# Side-chain replacements in a minibinder against a lettuce cupin protein

The target is an (S)-ureidoglycine aminohydrolase cupin domain-containing protein from Lactuca, the lettuce genus. Its binding site consists mostly of β-strands, where aromatic side chains lie among polar and charged ones.

Target sequence: MASLIISPPLISSSKRTKPEFKTSHSSTHGGGMIISMQRPLEEIYSIRVEKNVSKERLSELGVSKWSTWKTGKCNVPWDWHVDQLVYIEEGEVRVVPEGSERHMSFVAGDLVRYPKWFEADLWFNGYYQERYSFRAYGDD

Starting binder, 64 residues: NKKAILKELLAKLPEEDREIVISALEKVGSEAVYDEAERTYNRYAKINIGFAAKKLFQRVLALQ

Co-folded model of the target and the binder:
């Protein structure tokens, strides 16, 4: 079954730098304006985020029936082979997209949709708990 | 040992997700599911076995 092997796990041999907030400012000579227009990583990588999601929204999605997952402090490379909705119940994840030196930070109360084929290093600074639902493309 | 690995990963999944993986043994072939279980276990179990279970489930969904 060749298709079962085509998406190997993330490479585990490289050390990953713990993400910290960084200014995405490029050195540029000359103007008084920052020419590096810093687009949100969410926009660049098509990560959809709803902050402080209401109980009504969670009920509409059926979040109480979603799978629960938790971890302590760690970092791990991750990739998505299926779209995923995540509601974060406790803690923070810092998400460093593959090829980026910046991170996104998602915290309790956030509803995040990770698209299929997104790749990132995930950093958990402590206890973290989420509910998640994997979705077929176009199934939101 | 692949079967034992699969059992351990299934124990970490909610019942609904477990049933999907078990169904996949017939739909996509048991060898393919066992191989993926072993691969994800070897990759992630030292970090958190829940990652291995979550990745197995994700891979099974992608095969359908």
């Amino acid at each position: 079954m060749a298709s079962l092997i085509i998406s190997p796990p993330l490479i585990s041999s490289s050390k990953r730098t713990k993400p910290e907030f960084k200014t995405s400012h490029s050195s540029t000579h000359g103007g008084g304006m920052i020419i590096s227009m810093q687009r949100p990583l969410e926009e660049i990588y098509s990560i959809r985020v709803e902050k402080n999601v209401s109980k009504e929204r969670l009920s509409e999605l059926g979040v109480s029936k979603w799978s629960t997952w938790k971890t302590g402090k760690c970092n791990v490379p991750w990739d998505w082979h299926v779209d995923q909705l995540v509601y974060i119940e406790e803690g923070e994840v810092r998400v460093v997209p593959e090829g980026s030196e910046r991170h996104m930070s998602f915290v309790a109360g956030d509803l995040v949709r990770y698209p299929k084929w997104f790749e990132a290093d995930l950093w958990f600074n402590g206890y973290y708990q989420e509910r998640y639902s994997f979705r077929a493309y176009g199934d939101d | 040992n692949k079967k034992a690995i699969l059992k351990e990963l299934l124990a970490k999944l909610p019942e609904e997700d477990r049933e999907i993986v078990i169904s996949a043994l017939e739909k996509v072939g048991s060898e393919a599911v066992y191989d993926e279980a072993e691969r994800t276990y070897n990759r992630y179990a030292k970090i958190n076995i829940g990652f291995a279970a979550k990745k197995l489930f994700q891979r099974v969904l992608a095969l359908q």

All structures and outcomes here are computed predictions, not measurements. The binder meets the target mainly through helices 3 and 4. Each variant carries one replacement and is compared with the parent, the best design up to that point.

## Tyrosine in place of Val28

Tyrosine in place of the binder's Val28 leaves predicted binding essentially unchanged. Neither side chain at this helix 2 position makes steady contact with the target, and the parent is retained.

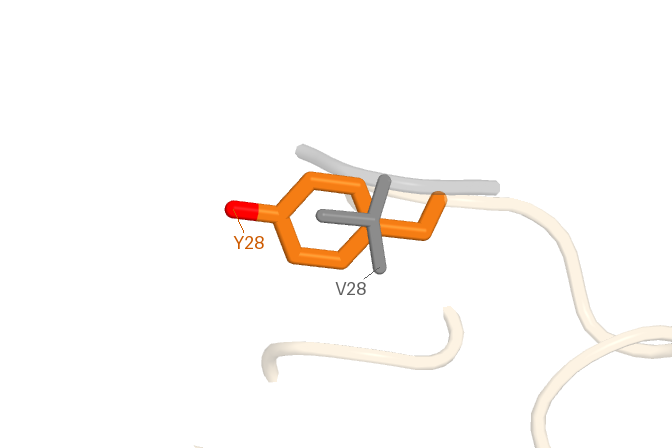
Tyrosine in place of Val28, with the old side chain gray and the new one orange; target residues, blue in the close-ups, are too distant to appear here. Only one of the repeated predictions is pictured each time, with dashes for its possible hydrogen bonds; only those that persist from model to model count as bonds in the text.

## Alanine in place of Lys54

Alanine in place of Lys54 is predicted to weaken binding. From helix 4, the lysine lies against the target's Trp69, Trp78 and Tyr132 and forms a salt bridge with Glu130. Alanine touches Trp78, Tyr132 and Phe134 but loses Trp69 and the charge pair. The site appears to suit a long aliphatic stem with a positive tip, and lysine stays.

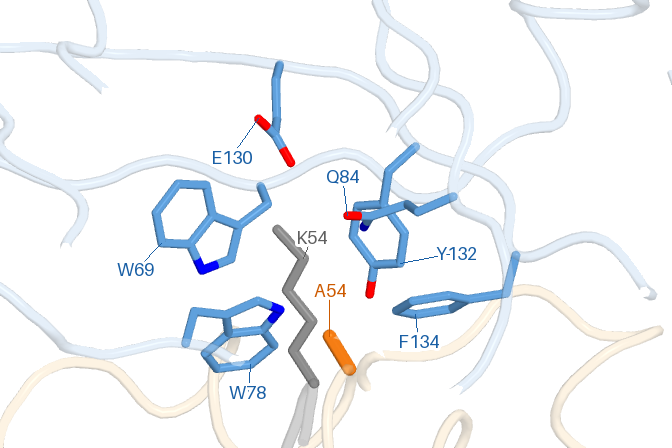
Alanine in place of Lys54, with target residues including Trp69, Trp78, Glu130 and Tyr132.

## Tyrosine in place of Phe51

With tyrosine in place of Phe51, predicted binding is much weaker. The phenylalanine, on helix 4, nestles among the target's Trp69, Cys74, Val76, Trp78 and Phe124. The variant cannot be placed reliably on the target, perhaps because this nonpolar patch has neither room nor a partner for a hydroxyl group.

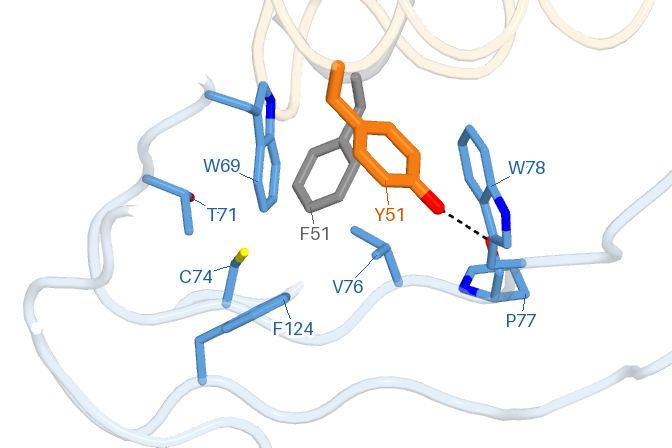
Tyrosine in place of Phe51, with target residues including Trp69, Val76, Trp78 and Phe124.

## Valine in place of Phe51

Valine in place of Phe51 also reduces predicted binding, though less severely. It keeps contact with the target's Trp69, Val76 and Trp78 but no longer reaches Cys74 or Phe124. Together, the two variants suggest that the patch needs a side chain both large and nonpolar, so phenylalanine remains.

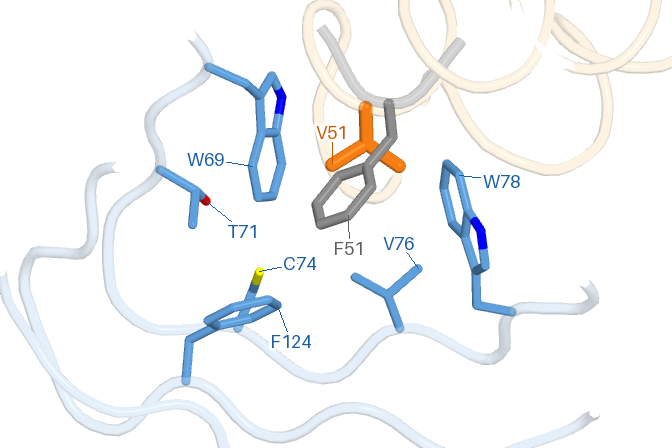
Valine in place of Phe51, with target residues including Trp69, Cys74, Val76, Trp78 and Phe124.

## Histidine in place of Tyr44

Predicted affinity decreases with histidine in place of Tyr44. This helix 3 tyrosine rests on the target's Val76 and Trp78 and hydrogen-bonds to the backbone of Pro77. The variant's binding geometry is uncertain, but a shorter, more polar ring would plausibly struggle to do both jobs. Tyrosine is kept.

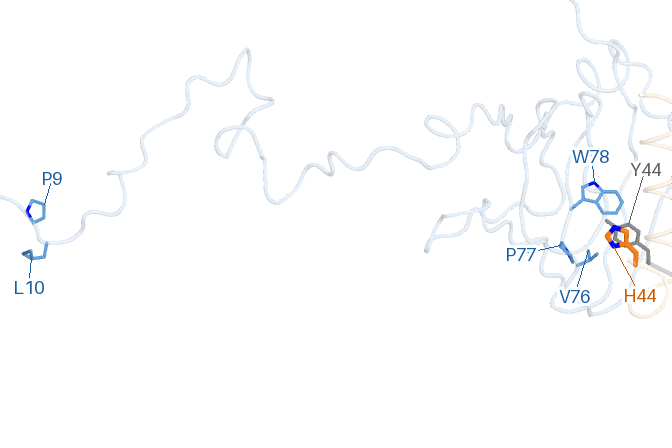
Histidine in place of Tyr44, with target residues including Val76, Pro77 and Trp78.

## Aspartate in place of Ala62

Aspartate in place of Ala62 gives weaker predicted binding. Both residues touch the target's His81 from helix 4, and aspartate adds a salt bridge to Lys116. The contacts therefore do not explain the loss, and alanine stays.

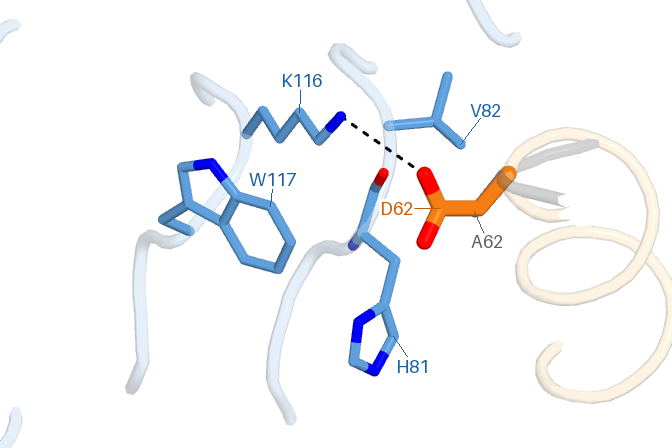
Aspartate in place of Ala62, with target residues including His81 and Lys116.

## Isoleucine in place of Gln58

Isoleucine in place of Gln58 is predicted to weaken binding greatly. The glutamine, on helix 4, hydrogen-bonds to the target backbone at Asp79 and His81 while fitting against Trp80, His81, Val82 and Phe134. No dependable arrangement emerges for the variant, which is set aside. Isoleucine's inability to form side-chain hydrogen bonds is a likely cause.

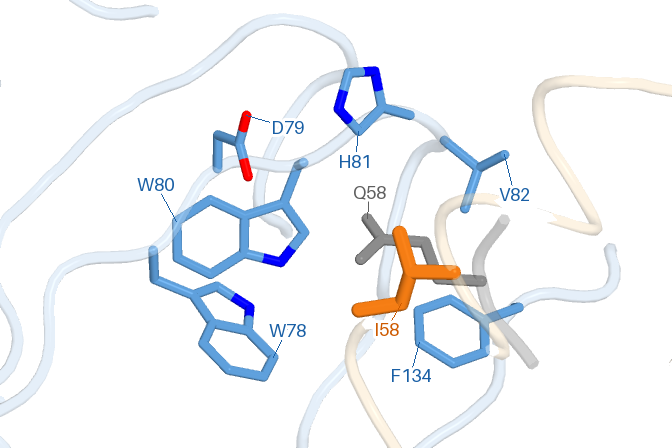
Isoleucine in place of Gln58, with target residues including Asp79, Trp80, His81 and Val82.

## Isoleucine in place of Arg43

With isoleucine in place of Arg43, predicted affinity decreases sharply, and the binder's placement becomes uncertain. The arginine, on helix 3, only grazes the target's Pro77, so lost contacts cannot readily account for the result. The parent is retained.

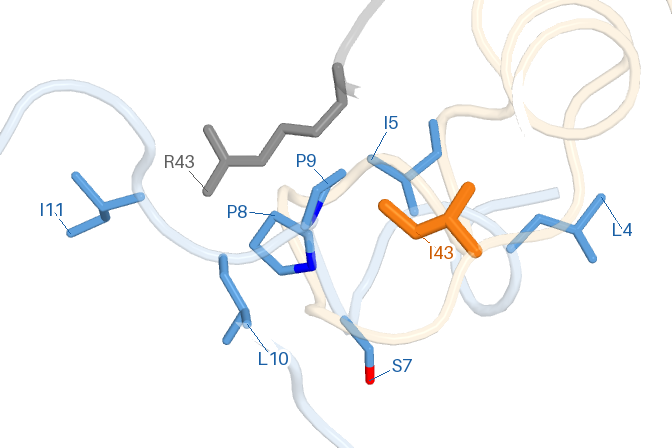
Isoleucine in place of Arg43, overlaid on the parent's pose, with target residues including Leu4, Ile5, Pro9 and Leu10.

## Leucine in place of Val28

Leucine in place of Val28 makes no appreciable difference to predicted binding. Like valine and tyrosine, it has no lasting contact with the target, and valine stays.

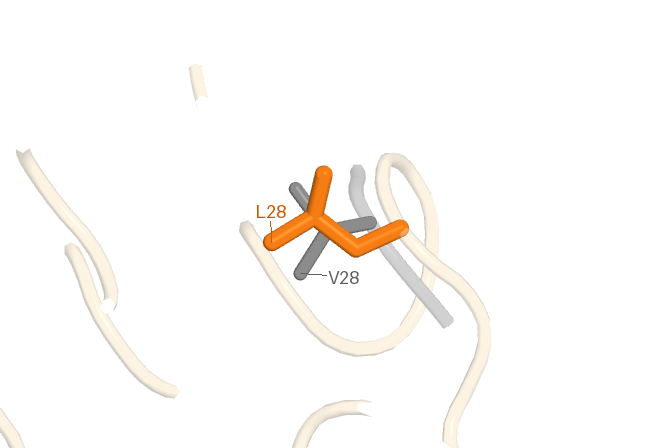
Leucine in place of Val28, with no target residue near enough to draw.

## Glutamate in place of Arg59

Glutamate in place of Arg59 is predicted to strengthen binding. On helix 4, arginine simply leans against the target's His81, whereas glutamate also hydrogen-bonds to it. The neighboring Gln58 gains packing and a hydrogen bond with the target's Trp78 but loses its bond to the His81 backbone. The new bonds may outweigh both that loss and glutamate's closeness to the target's like-charged Asp79. This variant becomes the parent.

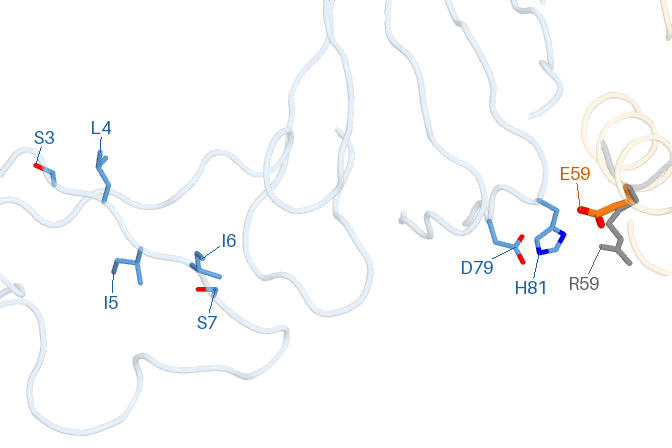
Glutamate in place of Arg59, with target residues including Asp79 and His81.

## Aspartate in place of Ser23

Predicted binding is about the same with aspartate in place of Ser23. Neither residue engages the target steadily from this helix 2 position, and the replacement is not carried forward.

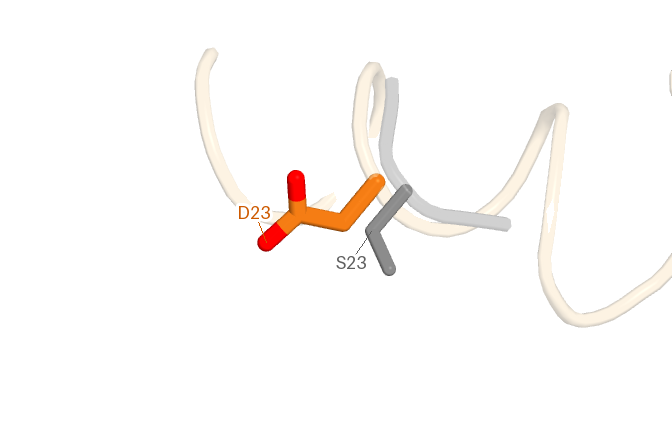
Aspartate in place of Ser23, with no target residue within drawing range.

## Glutamate in place of Arg43

Glutamate in place of Arg43 leaves predicted affinity roughly unchanged. In the current parent, the arginine forms a salt bridge with the target's Asp79, while glutamate makes no steady contact. Arginine stays, but its bridge appears dispensable. Isoleucine, tried in the earlier parent, may have suffered from being nonpolar and β-branched, a shape that helices accommodate less well.

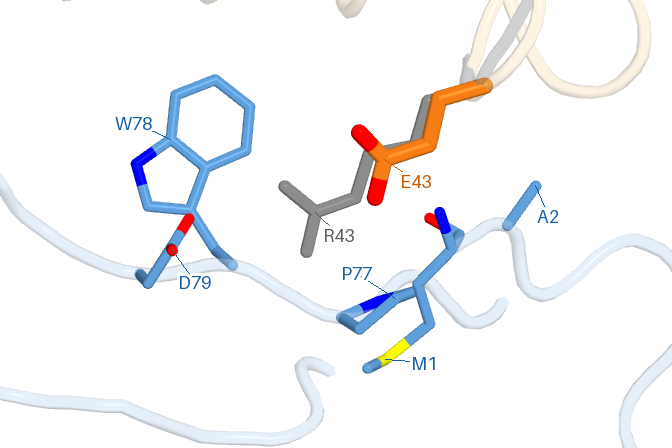
Glutamate in place of Arg43, with target residues including Pro77, Trp78 and Asp79.

## Alanine in place of Lys55

With alanine in place of Lys55, predicted binding is improved. The helix 4 lysine touches the target's Trp78 and binds Asp79 through a salt bridge and a backbone hydrogen bond; alanine keeps only the Trp78 contact. Elsewhere, the binder's loop residue Asn48 gains hydrogen bonds to the target's Trp69 and Lys70 backbone, while Asp17, Tyr44 and Lys54 each give up a contact. The smaller side chain may let the binder settle more favorably. This variant becomes the parent.

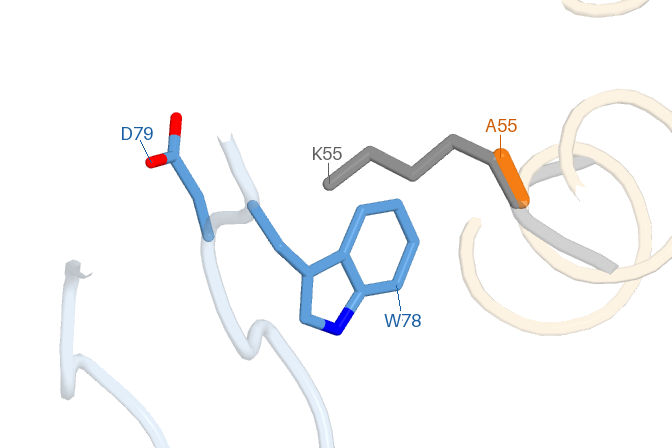
Alanine in place of Lys55, with the target's Trp78 and Asp79.

## Arginine in place of Leu61

Arginine in place of Leu61 greatly reduces predicted binding. Leucine lies against the target's Phe134 from helix 4. Arginine keeps that contact, adding a hydrogen bond to the Phe134 backbone and a salt bridge to Asp139. However, the binder's Asn48 loses Trp69 and its Ile47 loses Cys74, although a few other contacts form. The long, charged side chain may shift the wider interface, and leucine is kept.

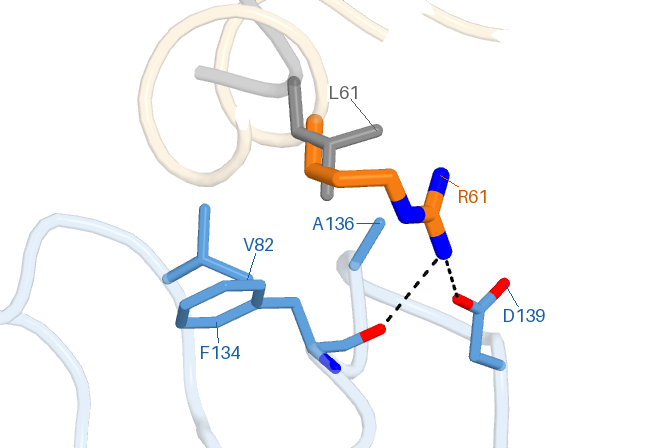
Arginine in place of Leu61, with target residues including Phe134 and Asp139.

## Lysine in place of Gln58

Predicted binding is far weaker with lysine in place of Gln58. Lysine preserves contact with the target's Trp78 and Phe134 and the hydrogen bond to the Asp79 backbone, but loses Trp80, His81 and Val82. Taken with isoleucine, this suggests that the site depends on glutamine's neutral amide, which can both donate and accept hydrogen bonds. Glutamine remains.

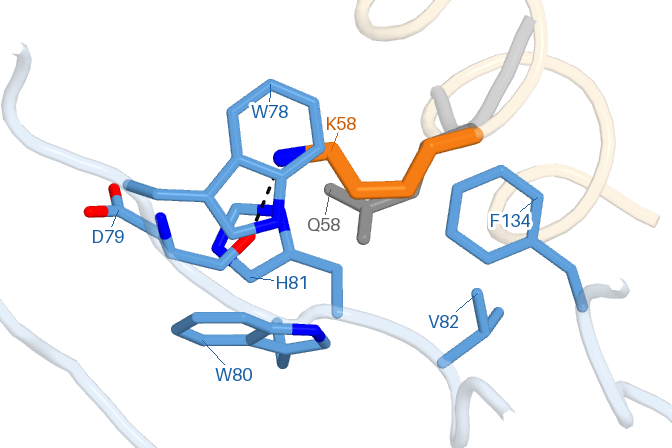
Lysine in place of Gln58, with target residues including Trp78, Asp79, His81 and Phe134.

## Serine in place of Ala11

Serine in place of Ala11 increases predicted affinity. Neither residue makes steady contact with the target from helix 1, so the contacts leave the gain unexplained. The replacement is carried forward.

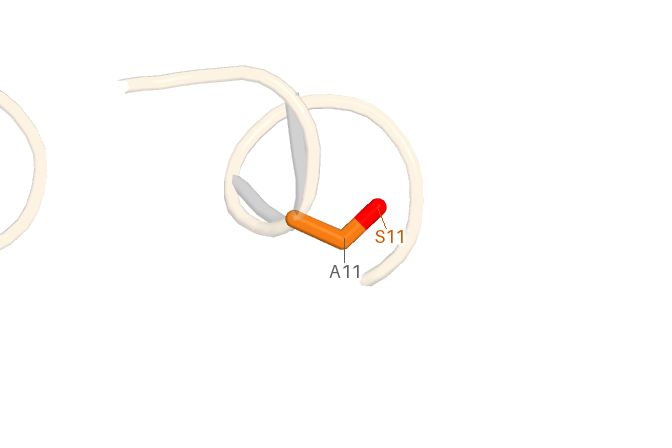
Serine in place of Ala11, with no target residue close enough to show.

## What this target wants from a binder

The best design combines Ser11, Ala55 and Glu59. Its interface is modelled with confidence, and its predicted binding is much stronger than that of the starting binder.

Final binder: NKKAILKELLSKLPEEDREIVISALEKVGSEAVYDEAERTYNRYAKINIGFAAKALFQEVLALQ

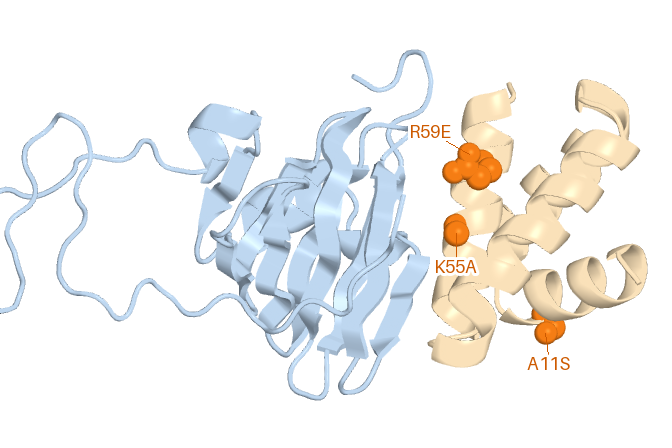
The final complex, with the target pale blue, the binder pale orange and the side chains that differ from the start as orange spheres.

The predictions favor a large nonpolar ring at binder position 51, against the target's Trp69, Val76 and Trp78, flanked by tyrosine at 44 to reach the Pro77 backbone. They favor lysine at 54 to cross the aromatic surface toward Glu130, glutamine at 58 to bond with the Asp79 and His81 backbone, and leucine at 61 against Phe134. Alanine suits 55 and 62, glutamate at 59 pairs with His81, and serine is preferred at 11 for no evident reason. Binder positions 23 and 28 tolerate the replacements tried.

The predictions argue against shrinking Tyr44, Phe51 or Lys54, adding a hydroxyl at 51, exchanging the amide at 58, or placing isoleucine at 43. Salt bridges alone are a poor guide: new ones at 61 and 62 accompany weaker predicted binding, while those at 43 and 55 can be given up.